The surface that this binder covers on TolA, a cell envelope integrity protein from Enterobacterales, is formed mainly by a helix and a strand near the end of the chain. It combines hydrophobic side chains with charged ones and with backbone groups available for hydrogen bonding. The binder is a nanobody, whose three recognition loops are called CDR1, CDR2 and CDR3. All structures and binding effects described here are computed predictions, and none is an experimental measurement.

Target sequence: STTQPPKFYTLDMSSKISSYAAAIKTAVEMQMFEPEAYAGKMCTVRISIQRDGTLNSAIAEGGDPKLCKAAITAVTHAKIPPAPDENTWQIFKNAPLDFR

Starting binder sequence: EVQLVESGGGLVQPGGSLRLSCAASGFIFIIYYMSWVRQAPGKGLEWVATIGFILGSTDYVDSVKGRFTISRDNAKKSLYLQMNSLRAEDTAVYYCAASKHYSRDAEADDDYRGQGTLVTVSS

Residues are numbered sequentially along each chain, not by an antibody scheme. In the starting binder's CDR1, Ile28 rests on target Tyr9, Ile30 on target Ile17 and Ser18, and Tyr33 on the strand. CDR2 reaches across both helix and strand, and its Asp59 forms a salt bridge with target Arg100. Each trial makes substitutions in the best binder so far, called the reference, and is judged against it.

Trial 1 changes leucine 55 to phenylalanine, and what this does, in the prediction, is reduce binding. Leu55, in CDR2, lies against target Lys25, Leu97, Asp98 and Phe99, and its backbone forms a hydrogen bond with Lys25. It thus joins the helix to the strand, at a spot where a broad, rigid ring may fit poorly. The variant cannot be placed reliably on the target and is dropped.

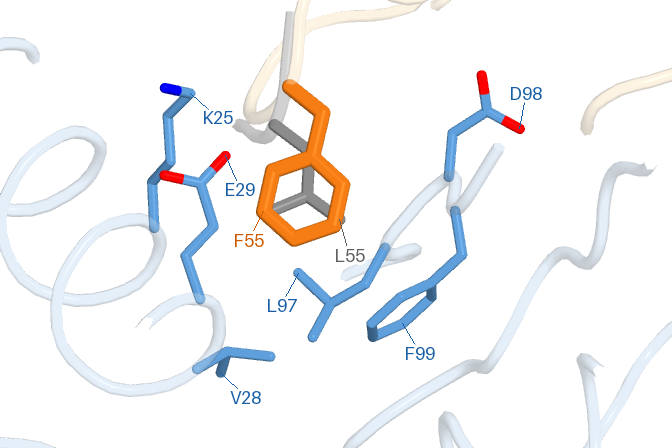
Leucine 55 to phenylalanine, with the old side chain in gray, the new one in orange and target residues, including Lys25, Leu97 and Phe99, in blue. Throughout, dashed lines are the polar contacts of just the one model drawn; some don't hold up in repeat predictions, and the text doesn't count them.

Carrying leucine 55 to phenylalanine together with aspartate 109 to glycine, the binder of trial 2 is predicted to be far weaker than the reference. Asp109, in CDR3, has no lasting contact with the target, and the variant has no dependable bound structure. Glycine might loosen the loop, but the contacts do not explain the larger loss.

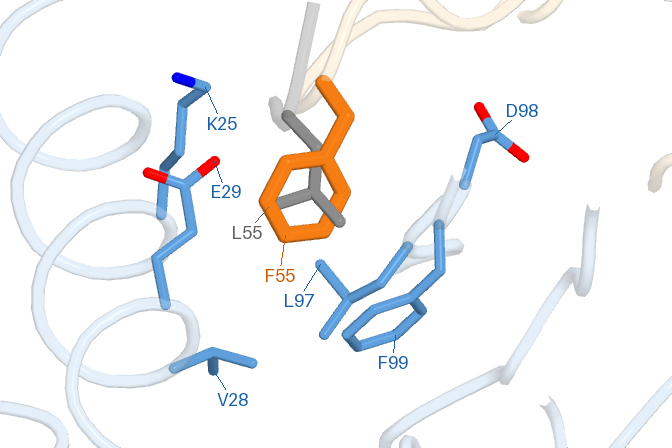
Leucine 55 to phenylalanine beside target Lys25, Val28 and Phe99.

In trial 3, modelled binding with tyrosine 33 to tryptophan and serine 57 to glycine worsens. Both original residues hydrogen-bond to target Asp98, Ser57 to its backbone, and both replacements lack a hydroxyl group. Losing these polar links is a plausible cause, although the variant's placement is uncertain and the two effects cannot be separated.

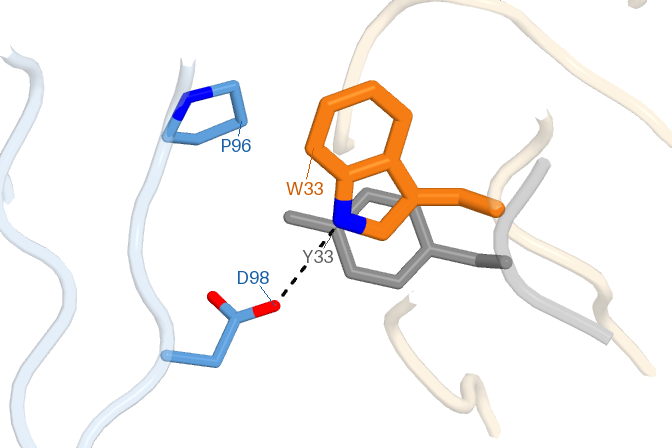
Tyrosine 33 to tryptophan beside target Pro96 and Asp98.

Following lysine 100 to proline and aspartate 111 to tyrosine in trial 4, the binder is expected to hold the target more weakly. Neither CDR3 position makes a steady contact before or after, yet the binder moves on the target. The effect is presumably indirect, since proline restricts the backbone and both substitutions remove a charge from the loop.

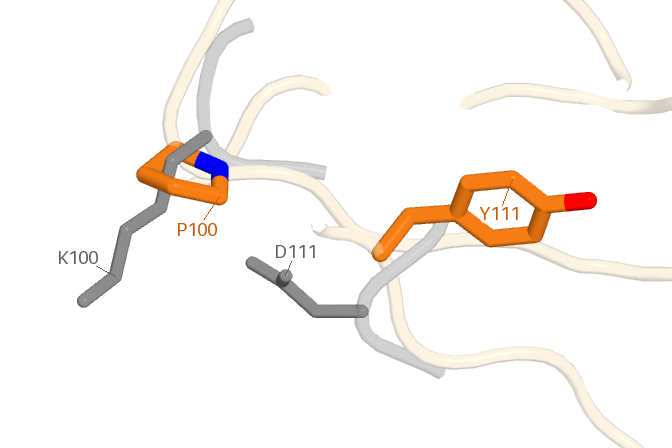
Aspartate 111 to tyrosine and lysine 100 to proline, with no target residue near enough to be drawn.

With isoleucine 54 to valine in place in trial 5, computed binding falls. Ile54, in CDR2, sits in a hydrophobic cluster of target Ile24, Phe92 and Leu97. Valine keeps the branching but is one carbon shorter, so it may leave the space underfilled. No trustworthy complex emerges to confirm this.

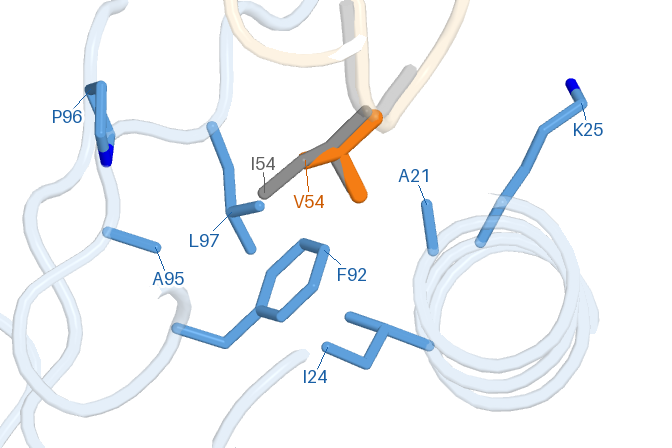
Isoleucine 54 to valine among target Ala21, Ile24, Phe92 and Leu97.

Trial 6 combines isoleucine 31 to valine with isoleucine 54 to leucine, and the predicted effect is to reduce binding sharply. Ile31, in CDR1, only grazes target Ile17 and Ile91, whereas Ile54 is closely packed. Leucine has the volume of isoleucine but branches farther from the backbone, so shape may matter at position 54. This remains an inference, because two residues change and the bound arrangement is unresolved.

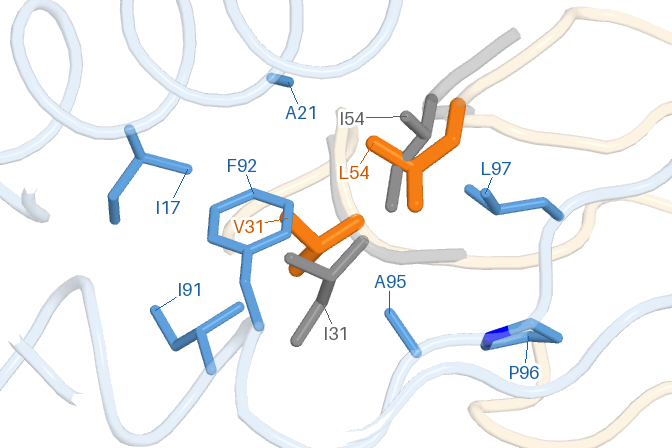
Isoleucine 54 to leucine and isoleucine 31 to valine near target Ile17, Ile91, Phe92 and Leu97.

Carrying tyrosine 33 to arginine and leucine 55 to phenylalanine, the binder of trial 7 is expected to be much weaker than the reference, which is still the starting design. Arginine could in principle replace the tyrosine's hydrogen bond to target Asp98 with a charge pair. The variant finds no reliable position, however, and any such pairing apparently fails to offset the exchange of Leu55.

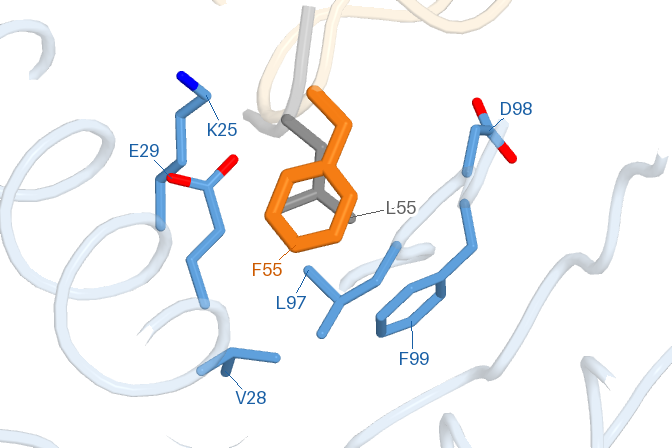
Leucine 55 to phenylalanine near target Lys25, Asp98 and Phe99.

In trial 8, predicted binding with isoleucine 28 to leucine and tyrosine 102 to tryptophan improves. In CDR1, Leu28 keeps the contact with target Tyr9 and also reaches target Ile17. In CDR3, where Tyr102 merely brushes target Arg100, Trp102 lies against both that residue and target Asp98. A broad indole ring is a good partner for the flat, charged end of arginine. Either substitution could supply the gain, and both pass into the new reference.

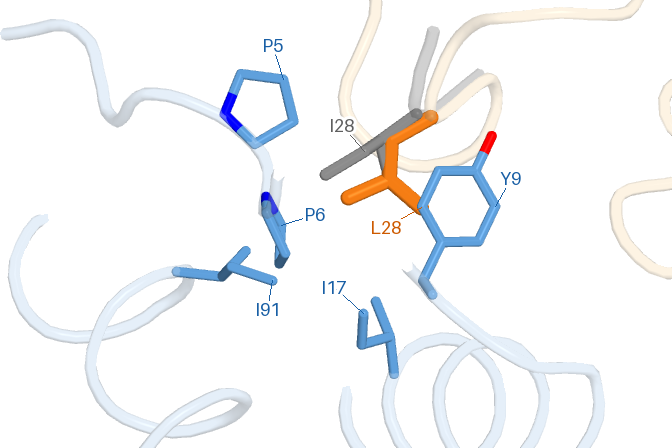
Isoleucine 28 to leucine beside target Tyr9, Ile17 and Ile91.

Following leucine 55 to asparagine in trial 9, the binder is computed to bind far more weakly. Asparagine resembles leucine in outline, but it would bring a polar amide against target Leu97 and Phe99. Stripping water from that group without supplying hydrogen-bond partners is costly, which may explain the result, though the variant yields no convincing complex.

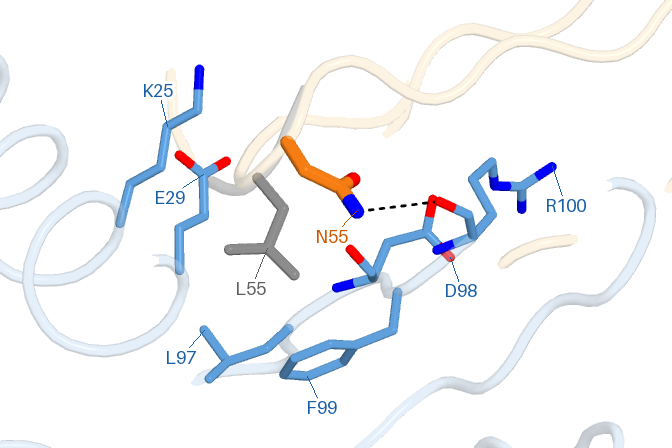
Leucine 55 to asparagine near target Lys25, Leu97 and Phe99.

With tyrosine 33 to arginine and alanine 108 to glycine in place in trial 10, predicted binding stays about level. Arg33 trades the hydrogen bond to target Asp98 for a salt bridge and rests on target Pro96, while binder Ile54 picks up target Ala21. Position 108, in CDR3, has no stable contact in either form. One polar link seems to stand in for the other, and the reference is kept.

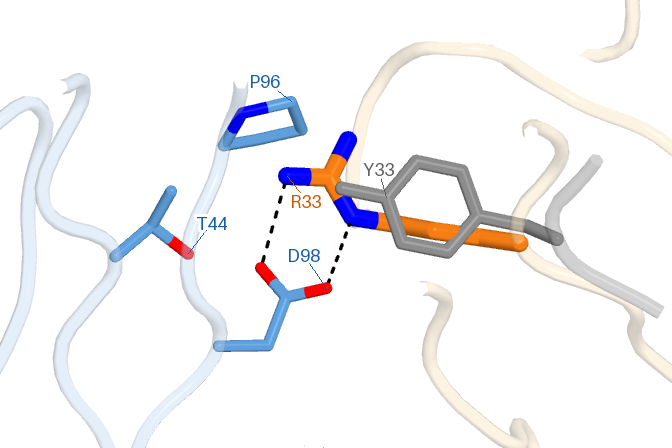
Tyrosine 33 to arginine beside target Thr44, Pro96 and Asp98.

What leucine 55 to phenylalanine does in trial 11 is greatly reduce computed binding. Here the ring can be placed: it keeps the leucine's packing partners and adds target Val28. However, the backbone hydrogen bond to target Lys25 disappears, and neighboring binder Ile54 loses target Ile24. The ring appears to make room for itself by unseating the loop, so an added contact can accompany a poorer fit.

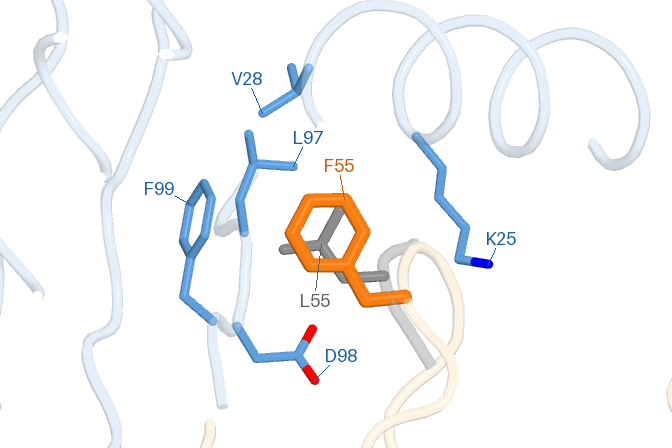
Leucine 55 to phenylalanine among target Lys25, Val28, Leu97, Asp98 and Phe99.

Carrying tyrosine 33 to lysine, the binder of trial 12 is predicted to be weaker than the reference. The hydrogen bond to target Asp98 goes, and Lys33 finds no lasting partner. The binder also shifts, and its Trp102 leaves target Arg100. Positive charge alone seems insufficient here; tyrosine and arginine both offer a flat group that can pack while donating a hydrogen bond.

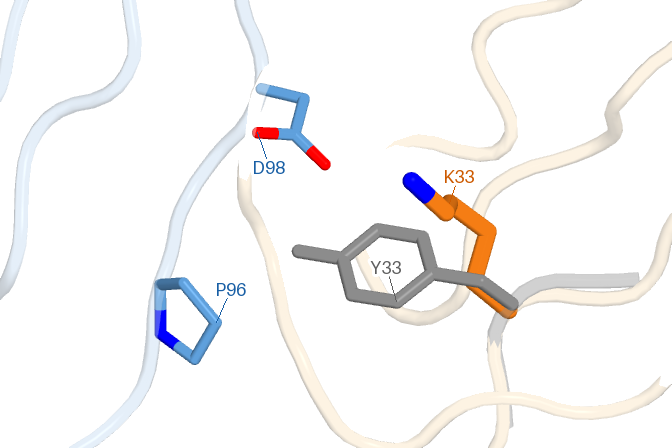
Tyrosine 33 to lysine near target Pro96 and Asp98.

In trial 13, modelled binding with phenylalanine 53 to arginine improves. Arg53, in CDR2, preserves the packing on target Pro96 and adds a salt bridge to target Asp98, so its hydrocarbon stem and charged tip plausibly suit this mixed patch. The binder settles differently: its Ile30 gains target Ala21 and Phe92, and its Ile54 also meets Ala21. Packing is lost between binder Asp59 and target Arg100, and between binder Trp102 and target Asp98. This design becomes the reference.

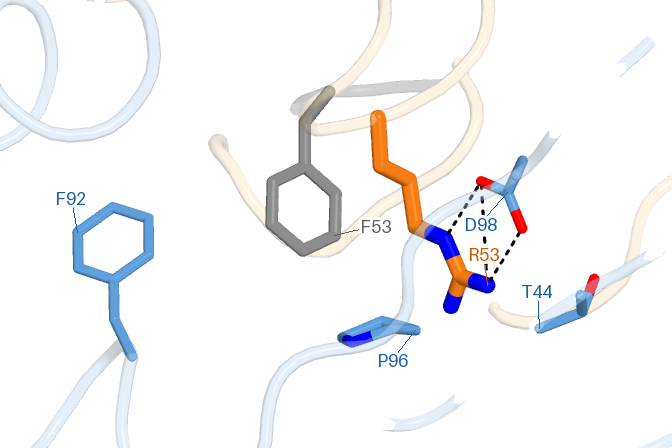
Phenylalanine 53 to arginine beside target Thr44, Phe92, Pro96 and Asp98.

Following leucine 55 to phenylalanine in trial 14, this binder is expected to bind much more weakly. In the repositioned reference, Leu55 still spans target Lys25 and the strand, and the variant has no well-defined placement. The new seating apparently leaves no more room for a ring.

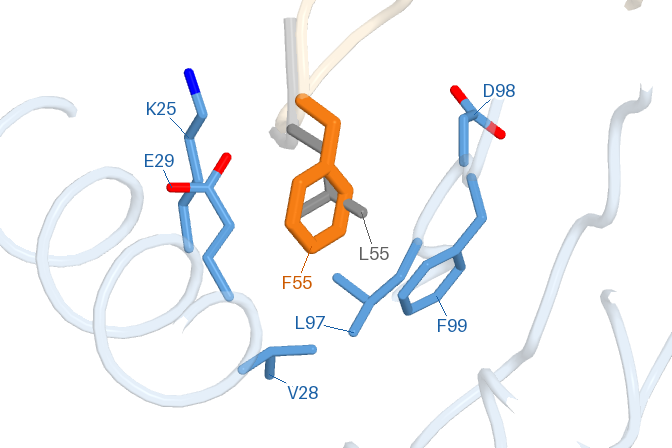
Leucine 55 to phenylalanine near target Lys25, Glu29 and Leu97.

With arginine 53 to histidine and tryptophan 102 to tyrosine in place in trial 15, predicted binding falls. His53 still rests on target Pro96 and Tyr102 on target Arg100, but the shorter, mostly neutral histidine makes no salt bridge to target Asp98. The contacts that binder Ile30 and Ile54 acquire in trial 13 vanish as well. This points toward position 53, although the smaller ring at 102 may contribute.

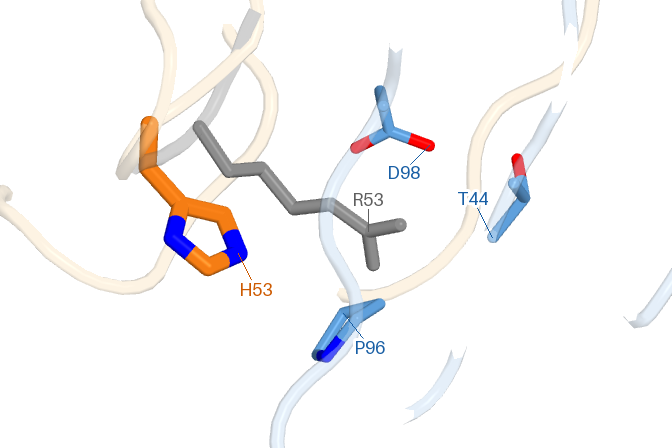
Arginine 53 to histidine beside target Thr44, Pro96 and Asp98.

What leucine 55 to valine does in trial 16 is cut predicted binding severely. Valine is hydrophobic, but it is shorter and branches next to the backbone, so it may fail to span target Lys25, Leu97 and Phe99 as leucine does. Its own contacts cannot be assigned with confidence.

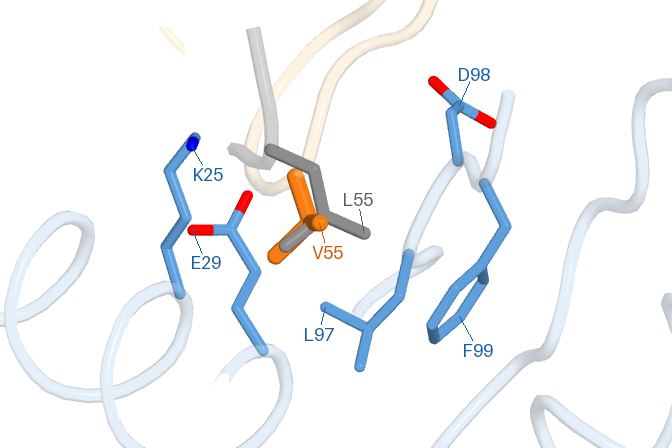
Leucine 55 to valine near target Lys25, Leu97 and Phe99.

Carrying leucine 28 to proline, the binder of trial 17 is computed to be far weaker than the reference. Leu28 by now lies against target Ile91, whereas Pro28 keeps no steady hold on the target. Proline also removes a backbone hydrogen-bond donor and constrains the chain, so a distortion of CDR1 may add to the lost packing.

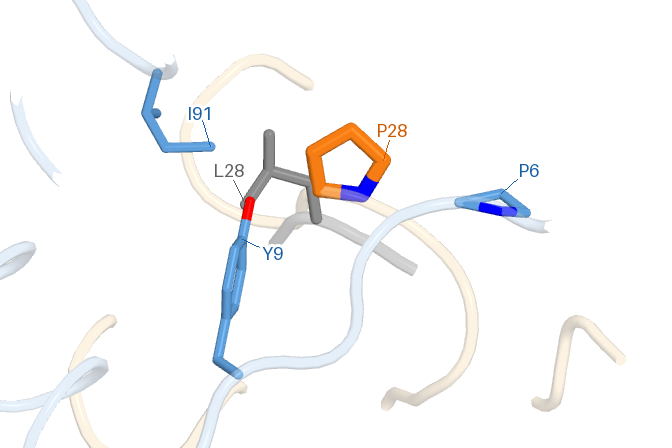
Leucine 28 to proline near target Pro6, Tyr9 and Ile91.

In trial 18, predicted binding with isoleucine 31 to arginine improves. Ile31 has no persistent contact in the reference, while Arg31 forms a hydrogen bond with the backbone of target Ile91. The longer, polar side chain seems to put an idle CDR1 position to use, and it is carried into the new reference.

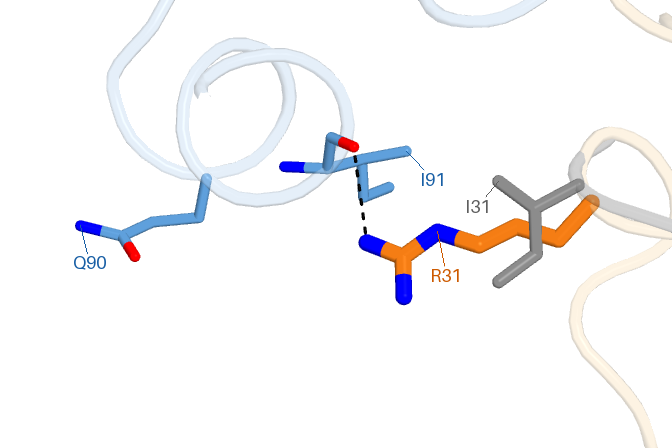
Isoleucine 31 to arginine beside target Gln90 and Ile91.

Following leucine 55 to phenylalanine in trial 19, the binder is predicted to bind far more weakly. Leu55 retains its backbone hydrogen bond to target Lys25 and its packing on the strand in the reference, while the variant cannot be located reliably. The added bond in CDR1 evidently does not compensate, and the reference stands.

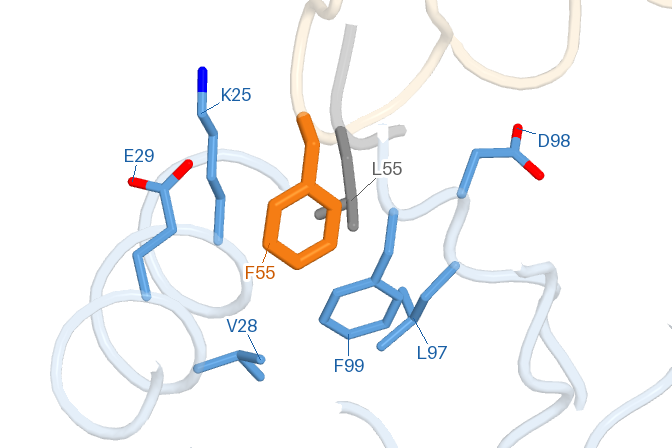
Leucine 55 to phenylalanine beside target Lys25, Val28, Leu97 and Phe99.

The best design overall is that of trial 18, predicted to bind far better than the start and with a confidently modelled interface. It carries isoleucine 28 to leucine, isoleucine 31 to arginine, phenylalanine 53 to arginine and tyrosine 102 to tryptophan.

Final binder sequence: EVQLVESGGGLVQPGGSLRLSCAASGFLFIRYYMSWVRQAPGKGLEWVATIGRILGSTDYVDSVKGRFTISRDNAKKSLYLQMNSLRAEDTAVYYCAASKHWSRDAEADDDYRGQGTLVTVSS

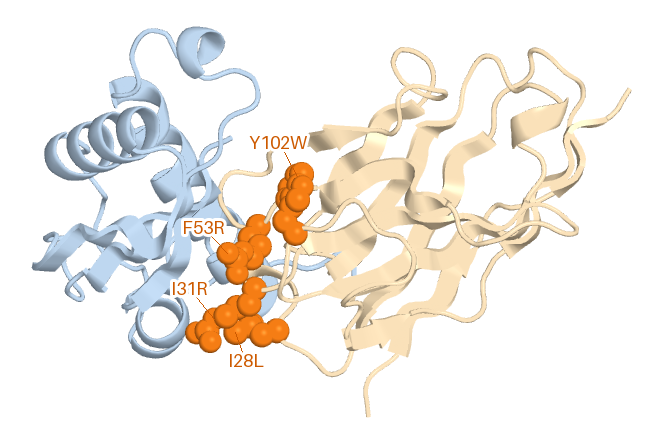
The whole final complex, with the target in pale blue, the binder in pale orange and the side chains that differ from the start as orange spheres.

The predictions favor a binder with a closely fitted aliphatic center. Its Ile54 sits among target Ala21, Ile24, Phe92 and Leu97, and its Leu55 lies between target Lys25 and the strand, secured by a backbone hydrogen bond. CDR1 extends this hydrophobic surface, with Leu28 on target Ile91 and Ile30 on target Ile17, Ala21 and Phe92.

Around that center, they favor side chains that meet the target's polar groups. Arginine at binder position 53 pairs with target Asp98, and arginine at 31 reaches the backbone of target Ile91. Tyrosine at 33 also bonds to target Asp98, with arginine a possible equal, though never tested alone. Binder Ser57 and Trp102 lie against target Arg100, the tryptophan sharing its credit with Leu28.

The predictions disfavor an aromatic, polar or shorter residue at binder position 55, valine and perhaps leucine at 54, lysine at 33 and proline at 28. On this surface, the computed gains come from improving the surrounding contacts while leaving Ile54 and Leu55 as they are.